# Swapping side chains on a nanobody against a Thalassotalea cell division inhibitor

The target is a cell division inhibitor from Thalassotalea.

Target sequence: MNNLTTVSTTAKRPIHWLNVKSIQEVSQASLQYVDICKRHALDKKWVLLVNPEGEAIAALNDLPHLDKSKILKVNTTKTPVSFDNIKSALCKGNCSAVVLCNPCLKQQEIAELQKYARLGKTECVVLTNNKTIH

Starting nanobody, numbered sequentially rather than by an antibody scheme: QVQLQESGGGLVQAGGSLRLSCVASGRTSSNRIRVWFRQAPGKERKFVAAIQGPNVRYAESVKGRFTISRDNAKNTVHLQMNSLKPEDTAVYYCHSNDPLSDDDYWGKGTQVTVSS

Predicted complex (target, then binder):
């Protein structure tokens, strides 16, 4: 049994279970990964990155104080990540955060992610190269 | 389908070592997480170690004593267990899961007994 984490220091504030960020450059994505990992640094659960850009991930190697062992990466090569796959990841309870990199989802599907993120107590972050999500 | 088979369990004196292996058959992917859990009688199943690609993670109670590794050619994950203690006594299960689905696969388990 791992006894490191019995208290979450971030759980007391209203939480935006869904965070959608417009990312134009690789450096902006890297900053988001850093921010997400810091927000979840005391959580024992995984941080899942779905289809992350390789250059953005490489920047994490420059952070010697970041525990990269809790980061999981998934790369899909032939089919876009489905809404059902994302629901499973959010509701499964294995992750404290799921980061979706340029997901191929309709706006209504993206809006629905907040419900599943809240149910699974898993922060969902959508990084998109669209300047504004309408 | 993925099928998992553990081996390497047994009886060992405290301070001793064992090496567990988990062979997977069926589809493999670098996205899949290979995990060792353990369960003492009457207790809930507890996380021991995990590997996904080059990344490894350990339960605090086993850090420095256990090492998880992977042989991709044989589709096998190993758990090297050193400096064993009586509280390490449990059935050790290997587990394979895809983070984006509900398809979890479990082995049947292998008994590890550490005598004082």
């Amino acid at each position: 049994m791992n006894n490191l984490t019995t208290v979450s220091t971030t759980a007391k504030r209203p939480i935006h279970w869904l965070n959608v960020k417009s990312i134009q450059e690789v450096s902006q994505a890297s900053l988001q990964y850093v921010d997400i990992c810091k927000r979840h640094a005391l959580d024992k659960k995984w941080v899942l990155l779905v289809n992350p850009e390789g250059e953005a991930i490489a920047a994490l190697n420059d952070l010697p104080h970041l525990d990269k062992s809790k980061i999981l990466k998934v790369n899909t090569t032939k089919t876009p990540v489905s809404f059902d796959n994302i629901k499973s990841a959010l509701c499964k309870g294995n992750c404290s955060a799921v980061v979706l990199c340029n997901p191929c989802l309709k706006q209504q599907e993206i809006a629905e992610l907040q419900k599943y993120a809240r149910l699974g107590k898993t922060e969902c972050v959508v990084l998109t190269n669209n300047k504004t999500i309408h | 389908q993925v099928q998992l088979q553990e081996s390497g369990g047994g009886l060992v004196q405290a301070g001793g070592s064992l090496r567990l292996s988990c062979v997977a058959s069926g589809r493999t992917s670098s996205n899949r997480i290979r995990v060792w859990f353990r369960q003492a009688p009457g207790k809930e199943r507890k996380f021991v170690a995990a590997i996904q690609g080059p990344n490894v993670r350990y339960a605090e109670s086993v850090k420095g004593r256990f090492t998880i590794s992977r042989d991709n050619a044989k589709n096998t994950v190993h758990l090297q267990m050193n400096s064993l203690k009586p509280e390490d006594t449990a059935v050790y299960y290997c587990h394979s899961n895809d983070p984006l689905s509900d398809d979890d696969y479990w082995g049947k388990g292998t008994q590890v007994t550490v005598s004082s």

All structures and binding effects here are computed, and only experiments could confirm them.

## CDR3 and CDR2 around target Val74

The first mutant, p.Leu100Pro, is predicted to be strongly deleterious. In the parent, this CDR3 leucine rests against the target's Val50, Val74 and Val81, while its backbone hydrogen-bonds to target Asn85. With proline, the complex cannot be modelled reliably. Proline has a shorter reach and restricts the backbone, and either could unseat the loop.

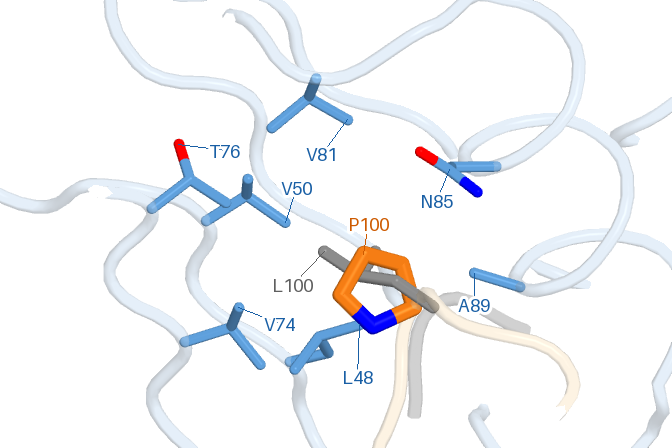
Close-up of p.Leu100Pro laid onto the parent's pose, with the old side chain in gray, the new one in orange and target residues including Val50, Val74 and Val81 in blue. Dashes in these pictures mark polar contacts in a single prediction; the discussion ignores those that don't recur across predictions.

In CDR2, p.Gln52Tyr is predicted to improve binding. Glutamine touches target Leu72 and hydrogen-bonds to the backbone of Lys73. Tyrosine gives up that bond but covers both Leu72 and Val74, greasy strand residues that plausibly suit an aromatic ring. Elsewhere, binder Ile33 picks up target Trp46, while binder Asn31 and Pro99 let go of Val74. This mutant becomes the parent.

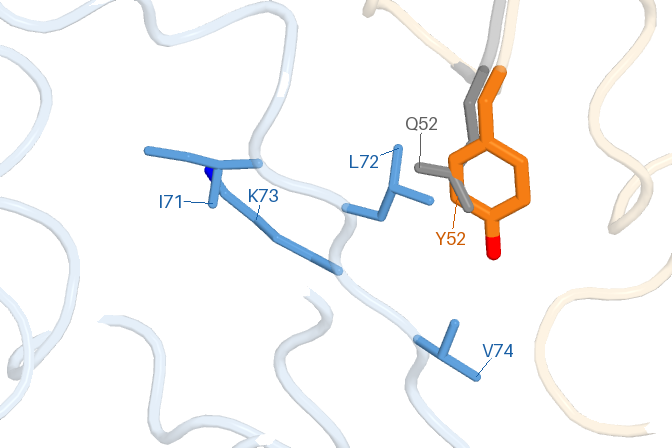
The p.Gln52Tyr swap beside target Leu72, Lys73 and Val74.

With p.Leu100Phe, the nanobody is expected to be a much weaker binder. The parent's leucine now contacts target Val74 and Val81, and phenylalanine extends this to Leu48, Val50, Asn85 and Ala89. However, the backbone bond to Asn85 disappears, and binder Pro99 loses Leu48. The ring may fit only by displacing its own loop.

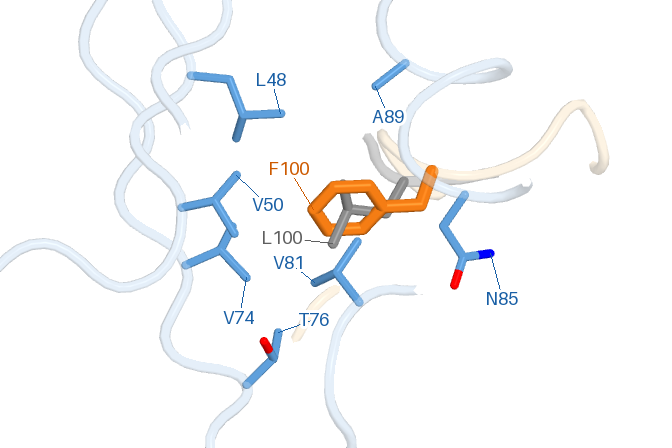
Position 100 in p.Leu100Phe, with target Leu48, Val50, Val74, Val81, Asn85 and Ala89.

## CDR2 and CDR1 near target Ser69 and Leu72

The CDR2 swap p.Val56Leu is predicted to be neutral. Either side chain only grazes target Ser69, so the extra carbon probably has little to work with. Binder Tyr52 gains a hydrogen bond to the target's Lys73 backbone, to no evident benefit, and the parent keeps valine.

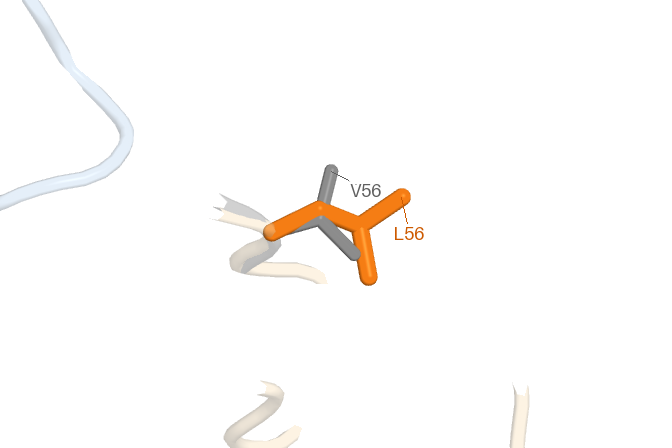
Close-up of p.Val56Leu, with no target residue near enough to be drawn.

Trimming CDR1 with p.Ile33Val is computed to be unfavorable. Both residues lie against target Trp46 and Leu72, so the contacts alone do not explain the drop. Valine is one carbon smaller and may fill the space less snugly. Ile33 stays.

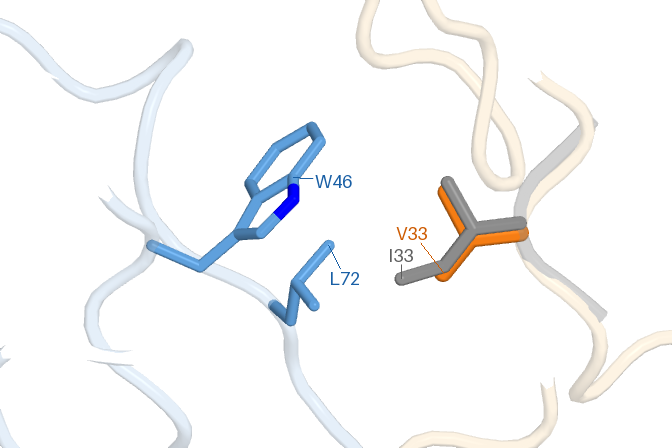
The p.Ile33Val swap next to target Trp46 and Leu72.

Back in CDR2, p.Tyr52Trp is predicted to impair binding severely. Tyrosine lies over target Leu72 and Val74, whereas the tryptophan mutant yields no trustworthy arrangement of the two proteins. The double ring may be too bulky for a site that accepts a single one.

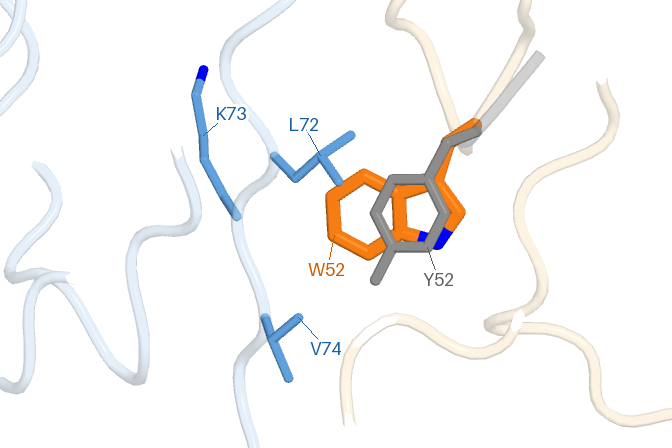
Close-up of p.Tyr52Trp with target Leu72, Lys73 and Val74.

## CDR3 from target Trp46 to Asn85

The p.Asn97Phe mutant is predicted to be beneficial. Asparagine at this CDR3 position hydrogen-bonds to target Lys92, while phenylalanine settles against Trp46 and Asn94. Covering a tryptophan with another aromatic ring is likely worth more than the polar bond it replaces.

The neighbors adjust too. Binder Tyr52 reaches Trp46 and bonds to the target's Ser69 backbone, binder Asp104 bonds to Asn94, and binder Asn55 loses its contacts with Ser69 and Ile71. The new parent carries both Tyr52 and Phe97.

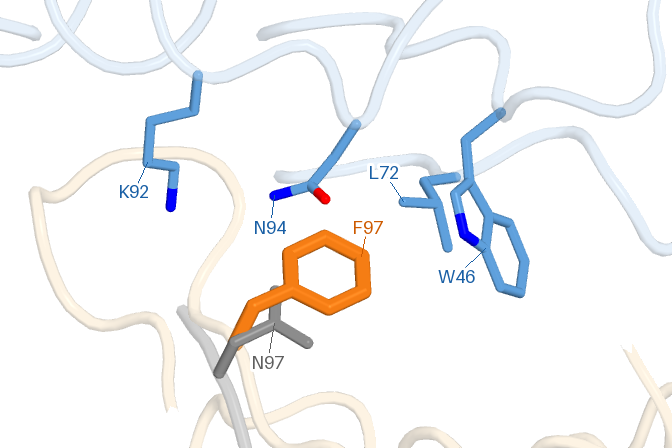
The p.Asn97Phe swap among target Trp46, Leu72, Lys92 and Asn94.

On this parent, p.Leu100Phe is again computed to be highly unfavorable. Leucine here touches target Val74 and Asn85. Phenylalanine adds Leu48, Val50, Val81 and Ala89 but once more forfeits the backbone bond to Asn85, and binder Tyr52 loses Trp46 and Ser69. The repeat suggests that broader contact cannot make up for a poor fit.

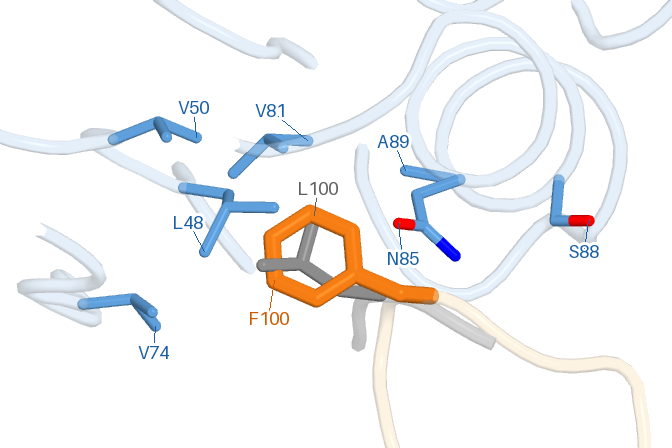
Close-up of p.Leu100Phe in the Phe97 parent, with target residues including Leu48, Val74, Asn85 and Ala89.

## CDR2 against target Trp46

Enlarging a CDR2 residue with p.Ala50Leu is predicted to be very harmful. Alanine already touches target Trp46, and leucine finds no further partner. Meanwhile, binder Ile33 and Tyr52 both lose Trp46, and Tyr52 loses its Ser69 bond. Leucine seems to act as a wedge, holding its neighbors off the tryptophan.

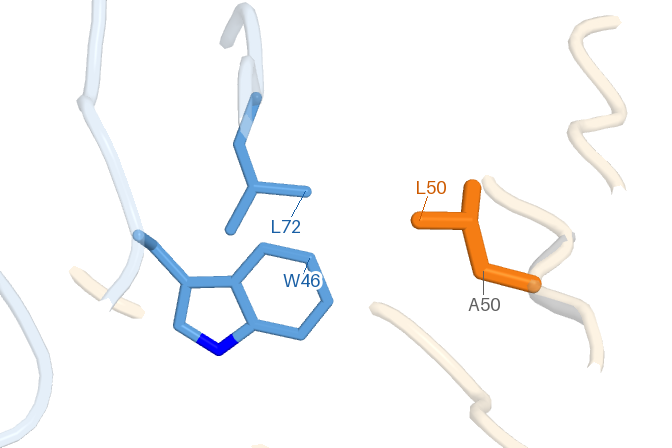
The p.Ala50Leu swap near target Trp46 and Leu72, with the parent laid onto the mutant's pose.

Further along CDR2, p.Arg57Tyr is expected to give a weaker binder. Arginine lies along target Trp46, Ser69 and Lys70, hydrogen-bonds to the Lys44 backbone and forms a salt bridge with Asp67. Tyrosine keeps Trp46 and Ser69 and adds Leu72, and binder Phe47 comes to touch Trp46. That packing apparently cannot replace the lost hydrogen bond and salt bridge.

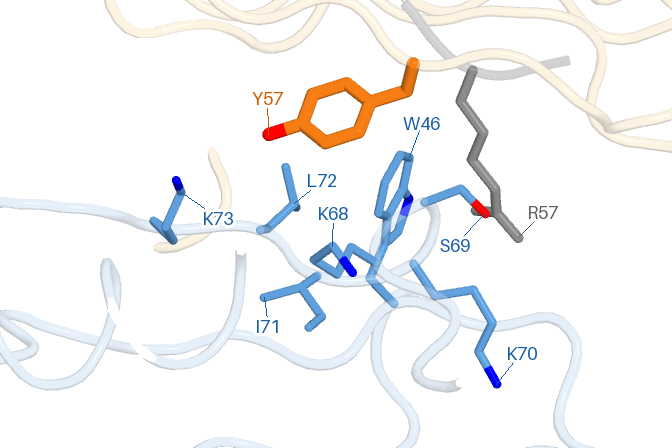
Position 57 in p.Arg57Tyr, with target Trp46, Ser69, Lys70 and Leu72.

## CDR3 beside target Lys92 and Asn94

Introducing a charge with p.Phe97Asp is predicted to be deleterious. Aspartate forms a salt bridge with target Lys92 and a hydrogen bond to Asn94, but it abandons Trp46. Binder Tyr52 also leaves Trp46, and binder Asp102 loses its bond to target Ser88. As with asparagine, polar pairing here appears to be worth less than covering the tryptophan.

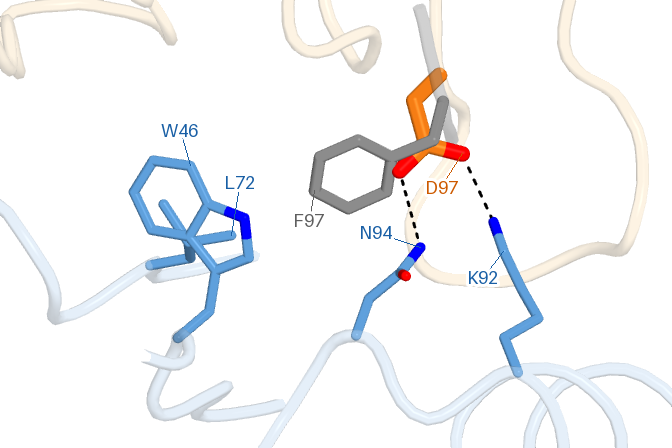
Close-up of p.Phe97Asp with target Trp46, Lys92 and Asn94.

Although p.Phe97Tyr adds only a hydroxyl, it is predicted to impair binding sharply. Tyrosine still touches target Asn94 but hydrogen-bonds to Trp46 instead of resting against it, and binder Asp104 loses its bond to Asn94. The hydroxyl may push the ring out of place, though the contacts do not show why this costs more than aspartate.

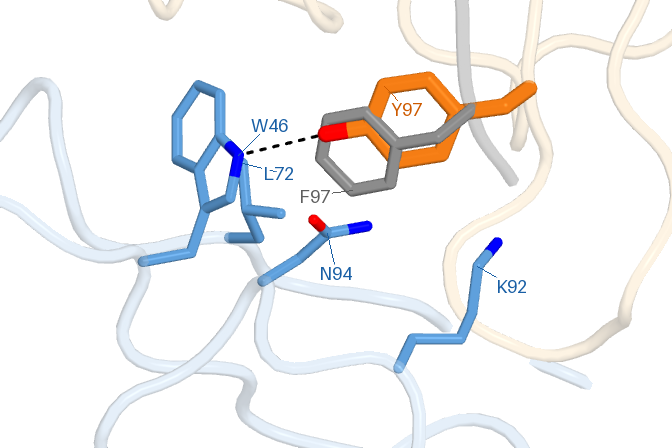
The p.Phe97Tyr swap beside target Trp46, Lys92 and Asn94.

## CDR3 at target Val74 and Asn85

The p.Leu100Asn mutant is computed to be strongly unfavorable. Leucine's contacts with target Val74 and Asn85 give way to a complex too uncertain to interpret. Asparagine is close to leucine in size, so the likely problem is a polar amide in mostly hydrophobic surroundings.

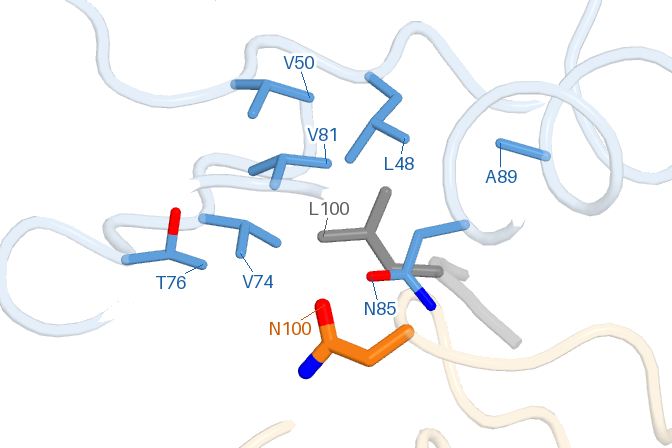
The p.Leu100Asn mutant laid onto the parent's pose, with target residues including Val50, Val74, Val81 and Asn85.

Tried on the current parent, p.Leu100Pro is still predicted to be very harmful. Where leucine holds target Val74 and Asn85, proline again leaves no dependable model. Tyr52 and Phe97 evidently do not compensate for that loss.

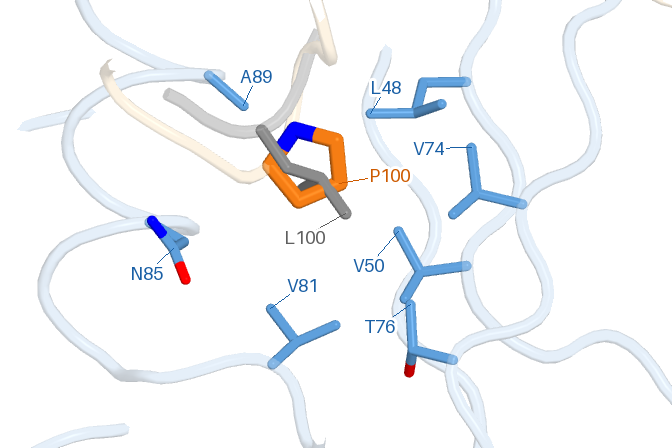
Close-up of p.Leu100Pro in the Phe97 parent, with target Val50, Val74, Val81 and Asn85.

## CDR2 between target Lys44 and Asp67

Despite keeping the positive charge, p.Arg57Lys is expected to make a far weaker binder. Lysine holds no lasting contact with the target, so arginine's links to Lys44, Trp46, Asp67, Ser69 and Lys70 all go. Arginine's longer reach and flat guanidinium group, which can both stack and donate hydrogen bonds, probably matter beyond its charge.

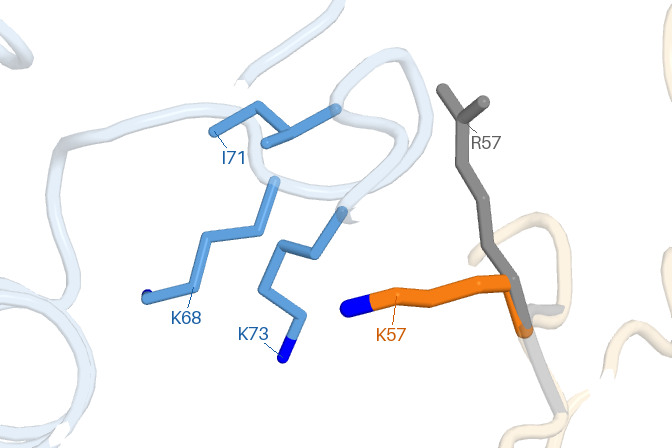
The p.Arg57Lys swap near target Lys68, Ile71 and Lys73, with the parent laid onto the mutant's pose.

At the same position, p.Arg57Met is predicted to be highly deleterious. Methionine mimics arginine's greasy stem and keeps only target Trp46, with no way to form the Asp67 salt bridge or the bond to Lys44. Tyrosine's smaller penalty may reflect a flat ring preserving more of arginine's packing than a flexible chain does.

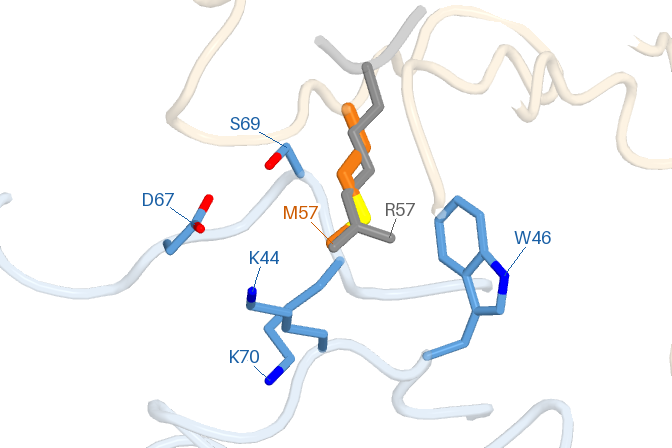
Close-up of p.Arg57Met with target Lys44, Trp46, Asp67, Ser69 and Lys70.

## CDR3 over target Leu48 and Val74

Binding is predicted to suffer greatly with p.Leu100His. Leucine's hold on target Val74 and Asn85 is replaced by another unreliable model. Histidine is both a rigid ring and polar, so it may combine the drawbacks of phenylalanine and asparagine.

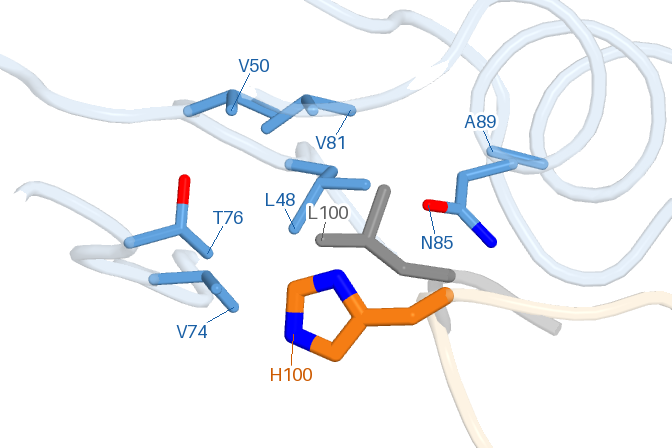
The p.Leu100His mutant laid onto the parent's pose, with target residues including Leu48, Val74, Val81 and Asn85.

Next door, p.Pro99Leu is computed to be unfavorable. Proline touches target Leu48, and leucine adds Leu72 and Val74. Yet binder Arg57 loses its salt bridge with Asp67, and binder Tyr52 loses Trp46 and Ser69. Those Tyr52 contacts vanish in many mutants, so they are not a specific explanation. Proline's stiffness may help shape CDR3, or leucine's bulk may shift the whole nanobody.

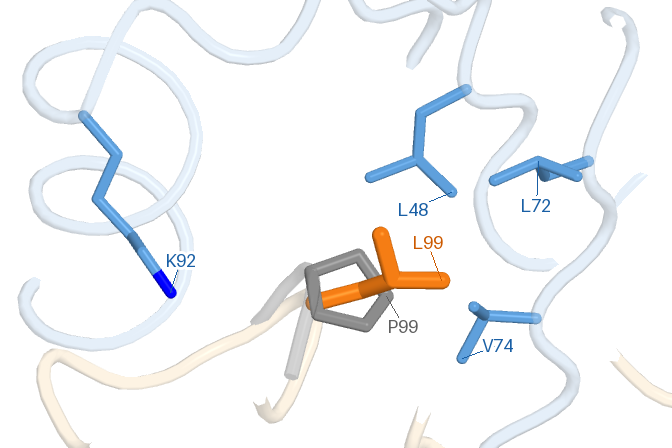
The p.Pro99Leu swap among target Leu48, Leu72, Val74 and Lys92.

## What this target wants from a binder

The best design is p.Gln52Tyr/p.Asn97Phe. It is predicted to bind far better than the starting nanobody, and its interface is modelled with confidence.

Final sequence: QVQLQESGGGLVQAGGSLRLSCVASGRTSSNRIRVWFRQAPGKERKFVAAIYGPNVRYAESVKGRFTISRDNAKNTVHLQMNSLKPEDTAVYYCHSFDPLSDDDYWGKGTQVTVSS

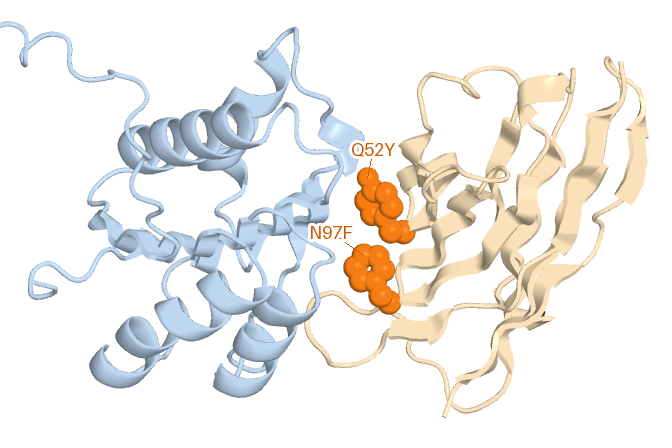
The whole final complex, with the target in pale blue, the binder in pale orange and the side chains that differ from the start as orange spheres.

The predictions favor a close-fitting, largely hydrophobic cover for the target's Trp46 and Leu72. On the binder, that means a small alanine at position 50, isoleucine rather than valine at 33, tyrosine at 52, and phenylalanine's plain ring at 97. Position 57 does best with arginine, which lies against Trp46 while linking the target's Lys44 backbone and Asp67.

In CDR3, the models favor Pro99 against target Leu48, and above all Leu100 at Val74 and Asn85, where every replacement tried carries a large predicted penalty. The rest of the loop adds polar contacts: the backbones of binder Asp98, Ser101 and Asp103 bond to target Lys92, Asp102 bonds to Ser88, and Asp104 to Asn94. These binder residues were not varied, so their individual worth is unknown. Position 56, at the margin, tolerates either valine or leucine.

The predictions argue against extra bulk at binder positions 50 and 99, tryptophan at 52, polar groups at 97, rings or polar side chains at 100, and even lysine in place of Arg57. On this surface, they reward a side chain that fits and leaves its neighbors in place over one that simply touches more of the target.